# Side-chain replacements in an antibody Fv against a bdelloid NHL repeat protein

A surface that mixes tyrosine rings and valines with glutamines, charged groups and exposed backbone requires a binder to cover nonpolar atoms without leaving polar ones unpaired. Such a site, on an NHL repeat-containing protein from Bdelloidea, was the target for a ranked series of antibody Fv mutants. Binding was never measured; all structures and outcomes came from a structure prediction model.

Target sequence: MKWVEGAKQGIVVAGGQGQGNGLTQLYCPQGVVVDQLGTVYVADQGNDRIMRWPKGATQGSAIVGGNGRGGQSNQLYGPVGLSFDRHGNLYVVDYGNHRVQEFNIDSNA

Starting Fv: VH: QITLKESGPTLVKPTQTLTLTCTFSGFSMSNHDEAVSWIRQPPGKALEWLASIIGVDEKYYNPSLKSRLTVTKDTSKNQVVLTMTNMDPVDTATYYCARSENVWFGYWGQGTLVTVSS VL: DIQMTQSPSSLSTSVGDRVTITCRASQDMKGYLAWYQQKPGKAPKLLIYDATNLQSGVASRFSGSGSGTDFTFTISSLQPEDVATYFCQQFSFGLYTFGQGTKLEIK

Predicted starting complex, target first:
């Protein structure tokens, strides 16, 4: 089981263990984080998207990206890092667009 | 027009710390939308990526050299600075800085040869 | 670390010939690969990005193909000015690796 860290400029991840099946064939020690509910988030760089696996799920879903490699608001280019702040917001290092994007993960609704 | 230029010492003694500066022109310097990398090439050998600094001050280092490298930026001067500790003759190389187009190095400086010898 | 194996290490051929250079990655790159040309005494020049896309201002005789772990760089008809060393480069999660290079000469 691999240890995962968030991006250096992001909020320290609350900790957890990666449980991703079907992670990329690339070695990606910074591409996986787990929230307090056991949901796994993966930077799927090859498809330029962020994937989410709820605890126990057999299939993931894209929460951002997967709309072609690019710089539009619904696109990513080479996503490399994930982290949570202390409020549960997900930060994504969108390397090829030279930006960090923040996503509110409001899973309690 | 985008240009980059490397500056710093051309001769360094073993064990000393190398500091190189990359100075840009052709765009406004800001902490957003910037990605600069350092690459070296020993004479007659392959290119070796050293470090990158992107956007909001995220930094990435070649794992084999990470303990020796620090990259920083100075937005007021349009500069990125590489520091490499404990220099050795095998570190003799031409050092380049480059600006990324997305993830790839589309703009390069001319390079500066750094020789490490007694 | 992703290992990149570039072949051949050197190549000598004639003007007008088709040139093929290959790069193999130890892992699936998902097209995160580029090709550079470096002439003696000069900085590298980006030719092909994201495996297949021609950089603006680059001659159409240059092309890239491949996916997964196997990538090919092609010069359709070698010109005298194409004498250079060619490098592939991968990107993975903020880290880069160059191939060892292919030195291209004309007979």
């Amino acid at each position: 089981m691999k240890w995962v860290e968030g991006a250096k400029q992001g909020i320290v991840v609350a900790g957890g263990q990666g449980q991703g099946n079907g992670l990329t064939q690339l070695y990606c020690p910074q591409g996986v984080v787990v929230d307090q509910l056991g949901t796994v988030y993966v930077a799927d760089q090859g498809n330029d998207r962020i994937m989410r696996w709820p605890k126990g799920a057999t299939q993931g879903s894209a929460i951002v990206g997967g709309n072609g490699r690019g710089g539009q608001s619904n696109q990513l280019y080479g996503p490399v890092g994930l982290s949570f702040d202390r409020h549960g917001n997900l930060y994504v290092v969108d390397y090829g667009n030279h930006r960090v994007q923040e996503f509110n993960i409001d899973s309690n609704a | 027009q985008i240009t980059l230029k490397e500056s710093g010492p051309t001769l360094v003694k073993p064990t000393q710390t190398l500091t190189l500066t990359c100075t840009f022109s052709g765009f406004s310097m800001s902490n957003h939308d910037e990605a600069v990398s350092w690459i070296r090439q020993p004479p007659g050998k392959a290119l070796e990526w050293l470090a990158s600094i992107i956007g909001v001050d995220e930094k990435y280092y070649n794992p084999s050299l990470k303990s020796r490298l620090t990259v920083t930026k100075d937005t007021s001067k349009n500069q990125v600075v590489l520091t490499m500790t404990n220099m050795d003759p095998v570190d003799t190389a031409t050092y380049y800085c480059a600006r990324s187009e997305n993830v790839w190095f589309g703009y390069w400086g001319q390079g500066t040869l750094v020789t490490v010898s007694s | 670390d992703i290992q990149m194996t570039q072949s051949p290490s050197s190549l000598s051929t004639s003007v007008g010939d088709r040139v093929t250079i290959t790069c193999r990655a130890s892992q699936d790159m998902k097209g995160y690969l580029a090709w550079y040309q470096q002439k003696p005494g000069k900085a590298p020049k980006l030719l092909i990005y994201d495996a297949t896309n021609l950089q603006s201002g680059v001659a159409s005789r240059f092309s890239g193909s491949g996916s997964g772990t196997d990538f090919t760089f092609t010069i359709s008809s070698l010109q005298p000015e194409d004498v250079a060393t060619y490098f592939c480069q991968q990107f993975s999660f903020g880290l880069y690796t160059f191939g060892q290079g292919t030195k291209l000469e004309i007979k």

Residues were numbered sequentially along each chain, not by an antibody convention. Each mutant carried one replacement and was compared with the template, meaning the best design up to that point.

1. Light-chain Phe91, which lay in CDR-L3 against target Gln45, Val80 and Tyr95, was changed to Tyr. The mutant ranked worse than the template. It could not be placed reliably on the target, so its contacts were unknown, but the added hydroxyl may have lacked room or a partner in this partly nonpolar patch.

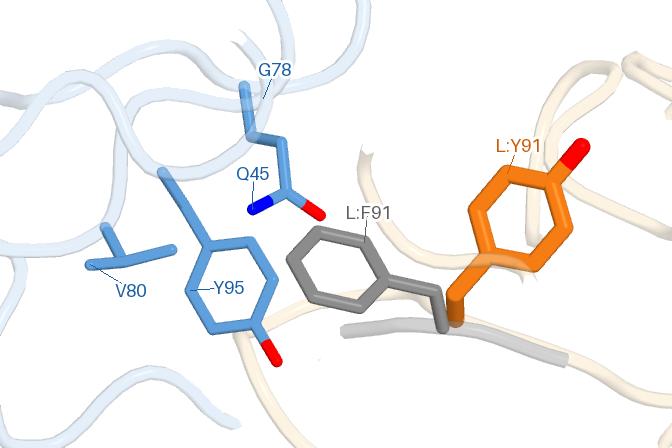
Light-chain Phe91 to Tyr is overlaid on the template's pose, with the old side chain gray, the new one orange, and target Gln45, Gly78, Val80 and Tyr95 blue. The close-ups each come from a single predicted structure, whose polar contacts are dashed; the text counts only contacts that most of the models share.

2. Light-chain Tyr32 in CDR-L1 was changed to Arg. The tyrosine had touched target Gln45, Asp48, Arg69, Tyr77 and Gly78, hydrogen-bonding to Asp48, Arg69 and the Gly78 backbone. This mutant was a poorer predicted binder. No dependable complex emerged; arginine probably could not reproduce the ring's fit and would have brought positive charge near target Arg69.

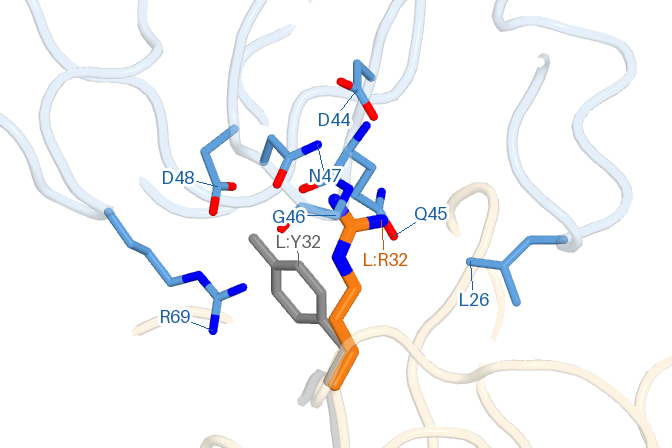
Light-chain Tyr32 to Arg is overlaid on the template's pose near target Gln45, Asp48 and Arg69.

3. Heavy-chain Tyr60, a CDR-H2 residue resting on target Val80 and Tyr95, was changed to Phe. The replacement was predicted to be tolerated, with no clear gain, and the template was kept. Phenylalanine touched the same residues, suggesting that the ring supplied the contact and the hydroxyl was dispensable.

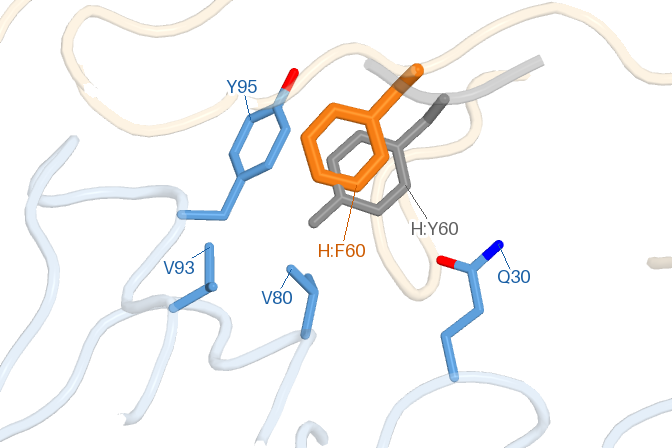
Heavy-chain Tyr60 to Phe is shown with target Gln30, Val80, Val93 and Tyr95.

4. Light-chain Gly94 in CDR-L3, which only grazed target Val80 and Tyr95, was changed to Asp. The mutant was predicted to bind more weakly. Its position on the target was uncertain. A carboxylate is costly to strip of water beside nonpolar groups, and the loop may also have depended on glycine's small size or flexibility.

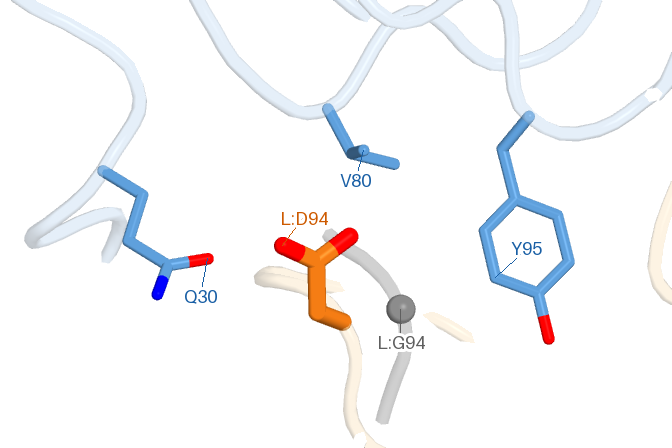
Light-chain Gly94 to Asp is overlaid on the template's pose beside target Gln30, Val80 and Tyr95.

5. Light-chain Gly31 in CDR-L1, in marginal contact with target Arg69, was changed to Asp. The mutant ranked far better and became the template. Asp31 formed a salt bridge with that loop arginine, the likely source of the gain. Light-chain Lys30 traded its backbone hydrogen bond to target Arg69 for a bond to the Gly46 backbone, light-chain Asp50 settled against target Tyr77, and the light-chain Phe93 backbone bonded to target Gln30. Heavy-chain Val56 lost contact with target Val100, as did light-chain Phe93 with target Cys28.

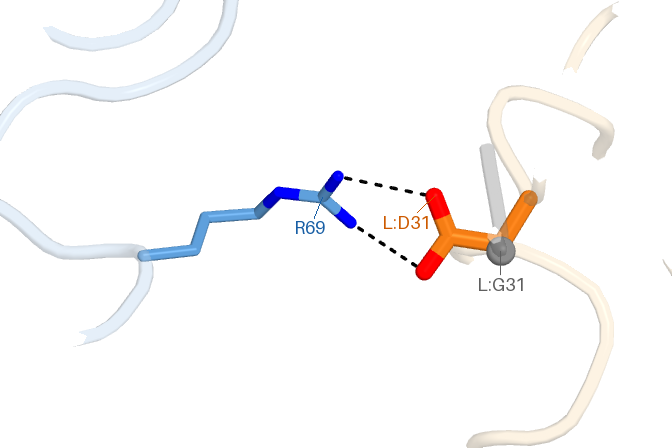
Light-chain Gly31 to Asp is shown with target Arg69.

6. Light-chain Tyr32 was changed to Asn. In the new template it had lain against target Gln45, Arg69, Tyr77 and Gly78 with its hydrogen bonds intact. By the model, the mutant was far less likely to bind. No trustworthy binding geometry was obtained. Asparagine can form hydrogen bonds, but was presumably too short to reach the same partners or fill the ring's space.

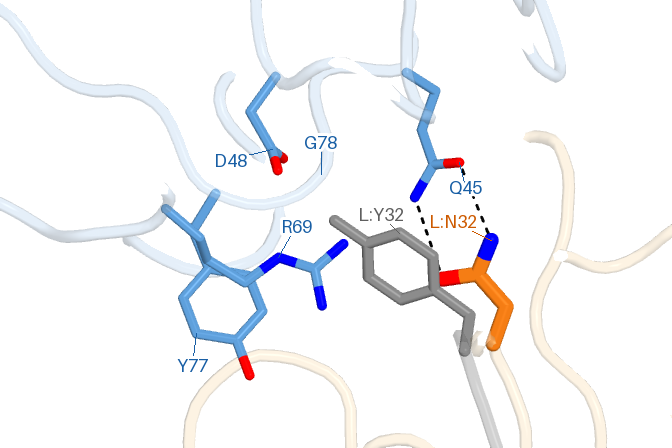
Light-chain Tyr32 to Asn is shown with target Gln45, Asp48, Arg69, Tyr77 and Gly78.

7. Light-chain Phe91, now touching target Val80 and Tyr95, was changed to His. The replacement was predicted to be severely damaging. Histidine kept the Tyr95 contact but lost Val80, and the backbone bond from light-chain Phe93 to target Gln30 disappeared. Together with the tyrosine mutant, this suggested that the position called for a ring without polar atoms.

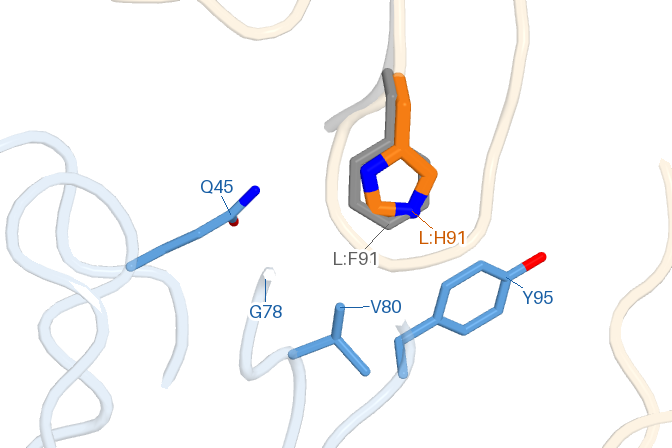
Light-chain Phe91 to His is shown with target Gln45, Gly78, Val80 and Tyr95.

8. Heavy-chain His32 in CDR-H1, which scarcely reached target His98, was changed to Ser. The mutant ranked about the same and was not carried forward. Serine was similarly peripheral, so the imidazole ring appeared to contribute little.

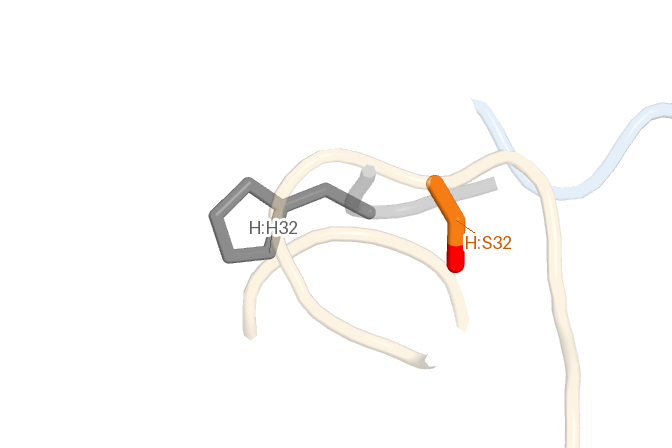
Heavy-chain His32 to Ser is shown, with no target residue near enough to draw.

9. Light-chain Asp31, the salt-bridge partner of target Arg69, was changed to Asn. A far poorer predicted binder resulted. Asn31 made a hydrogen bond to Arg69 instead. Light-chain Phe93 lost its backbone bond to target Gln30 while gaining contact with Gln45 and Val80, and heavy-chain Val56 again met target Val100. Because Asn and Asp are nearly the same shape, the comparison pointed to charge as the important property.

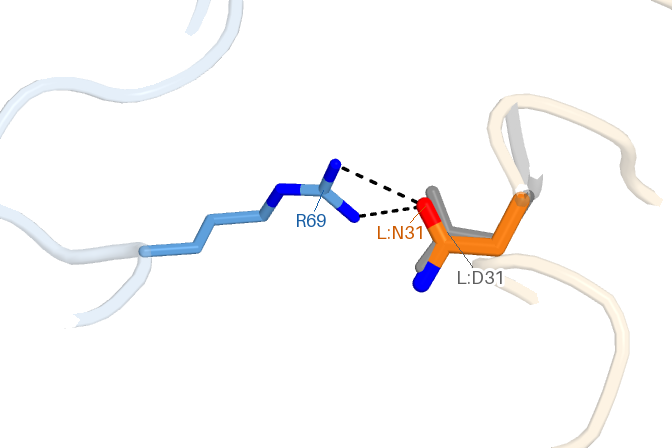
Light-chain Asp31 to Asn is shown with target Arg69.

10. Heavy-chain His32, still at the fringe of target His98, was changed to Asp. This mutant was predicted to bind more tightly and became the template. Aspartate also hardly reached His98, so the contacts did not explain the result. Since serine had made no difference, a longer-range effect of the negative charge was more plausible than a benefit from removing histidine.

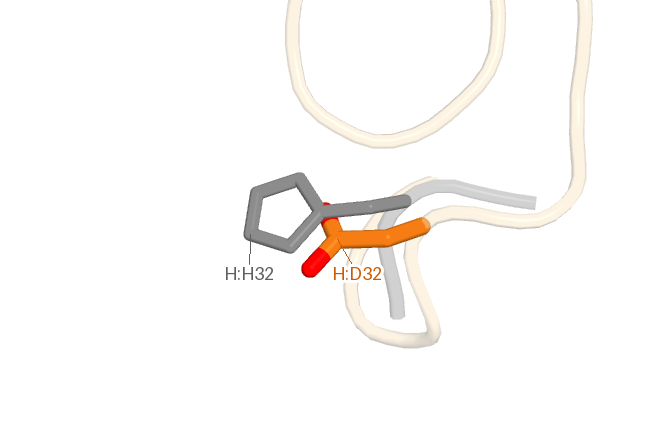
Heavy-chain His32 to Asp is shown, with no target residue near enough to draw.

11. Heavy-chain Asn102 in CDR-H3 was changed to Ile. It had touched target Tyr77 and Gly96, hydrogen-bonding through its side chain to the Gly96 backbone and through its own backbone to His98. The mutant ranked far worse. Isoleucine preserved the packing and the His98 bond but could not bond to Gly96, which probably left a backbone group covered and unpaired. Heavy-chain Val103 also lost target Tyr77, and new contacts from heavy-chain Val56 and Glu58 to target Val100 and Val93, respectively, did not compensate.

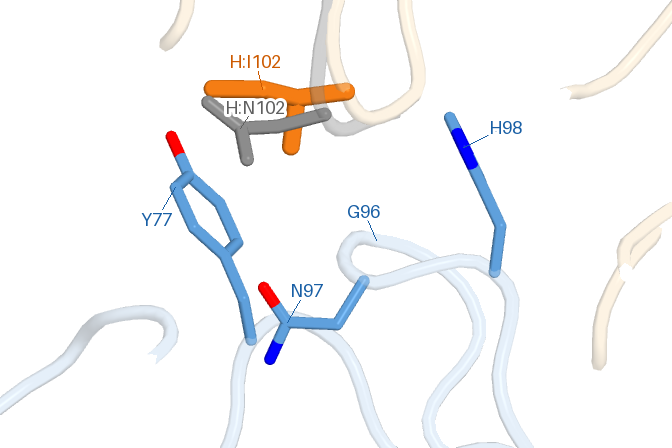
Heavy-chain Asn102 to Ile is shown with target Tyr77, Gly96, Asn97 and His98.

12. Light-chain Phe93 in CDR-L3, which leaned on target Gln30 and bonded to it through the backbone, was changed to Gly. The replacement was predicted to be advantageous and entered the template. The Gly93 backbone hydrogen-bonded to target Gln45 as well as Gln30. Light-chain Asp28 gained a hydrogen bond to target Gln19, light-chain Phe91 met target Gln45, and heavy-chain Glu58 met target Val93. Removing the bulky ring may have let the loop sit better against the glutamines.

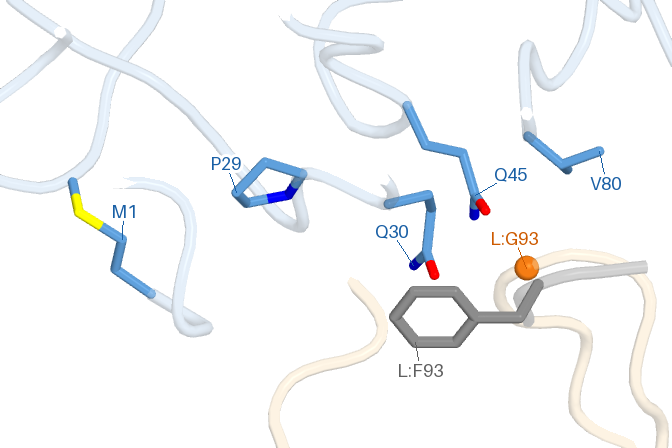
Light-chain Phe93 to Gly is shown with target Pro29, Gln30, Gln45 and Val80.

13. Light-chain Gly94, still only brushing target Val80 and Tyr95, was changed to Ser. The model rated this mutant less likely to bind. Serine rested on Tyr95 and light-chain Met29 reached target Cys28 and Gln45, but light-chain Tyr32 and Phe91 both lost Gln45, and Phe91 also lost Val80. Given the aspartate result, even a small side chain here seemed to disturb the neighboring rings.

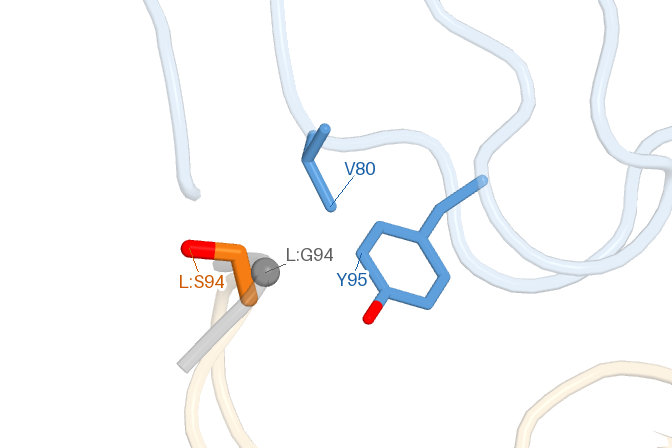
Light-chain Gly94 to Ser is shown with target Val80 and Tyr95.

14. Light-chain Met29 in CDR-L1, which made only glancing contact with target Cys28, was changed to Ile. Predicted binding was essentially unchanged, and the template stood. Isoleucine engaged Cys28 no further, consistent with a position where either hydrophobic residue served.

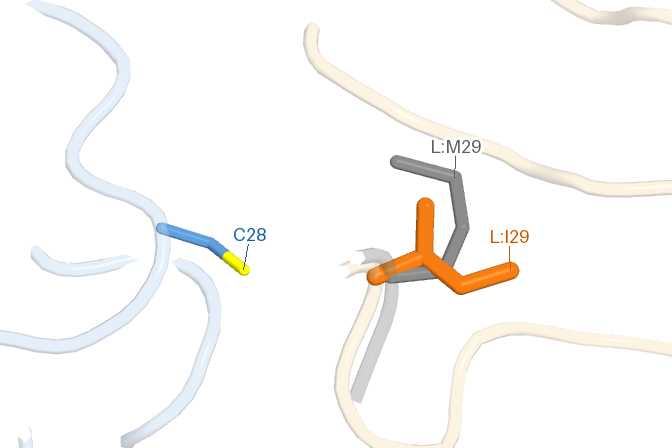
Light-chain Met29 to Ile is shown with target Cys28.

15. Light-chain Lys30 in CDR-L1 was changed to Trp. The lysine had lain along target Tyr27 and Gly46 and hydrogen-bonded to the Gly46 backbone. The mutant was predicted to bind far more weakly. Tryptophan made the same contacts, which therefore offered no explanation; its rigid bulk or the loss of charge may have been responsible.

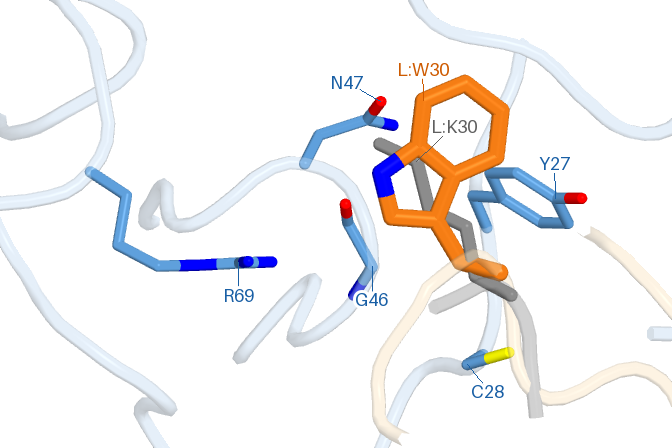
Light-chain Lys30 to Trp is shown with target Tyr27, Cys28, Gly46, Asn47 and Arg69.

The best design was mutant 12, which combined light-chain Gly31 to Asp, heavy-chain His32 to Asp and light-chain Phe93 to Gly. It ranked far better than the starting Fv, and its interface was predicted with confidence.

Final Fv: VH: QITLKESGPTLVKPTQTLTLTCTFSGFSMSNDDEAVSWIRQPPGKALEWLASIIGVDEKYYNPSLKSRLTVTKDTSKNQVVLTMTNMDPVDTATYYCARSENVWFGYWGQGTLVTVSS VL: DIQMTQSPSSLSTSVGDRVTITCRASQDMKDYLAWYQQKPGKAPKLLIYDATNLQSGVASRFSGSGSGTDFTFTISSLQPEDVATYFCQQFSGGLYTFGQGTKLEIK

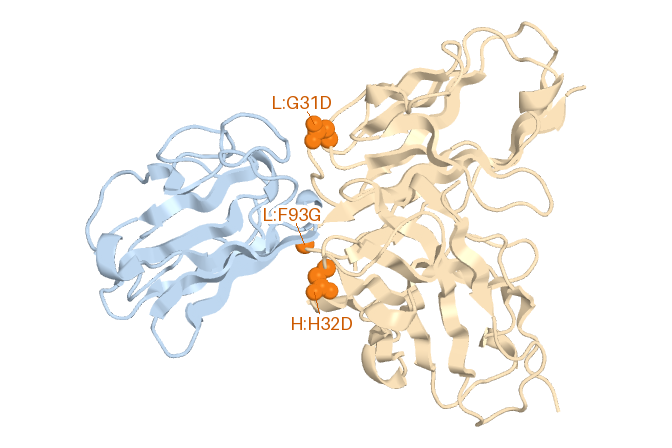
The final complex is shown with the target pale blue, the binder pale orange and the side chains that differ from the start as orange spheres.

On the light chain, the predictions favored a negative charge at position 31 facing target Arg69, a tyrosine at 32 linking target Asp48, Arg69 and Gly78, and a nonpolar phenylalanine at 91 over target Val80 and Tyr95. They also favored lysine at light-chain 30 and glycine at 93 and 94, with the backbone at 93 pairing with target Gln30 and Gln45.

On the heavy chain, they favored asparagine at 102 to bond with the target Gly96 backbone and, for less clear reasons, aspartate at 32. Tyr and Phe served equally at heavy-chain 60, as did Met and Ile at light-chain 29. Heavy-chain Ser52 and light-chain Tyr96 hydrogen-bonded to target Tyr95, and light-chain Asp50 paired with target Arg69, but these positions were not varied.

The predictions argued against neutralizing light-chain Asp31, replacing light-chain Tyr32 with Arg or Asn, and placing tryptophan at light-chain 30, a polar ring at 91, or Asp or Ser at 94. They likewise disfavored exchanging the amide of heavy-chain Asn102 for a hydrocarbon that covered the target backbone without pairing with it.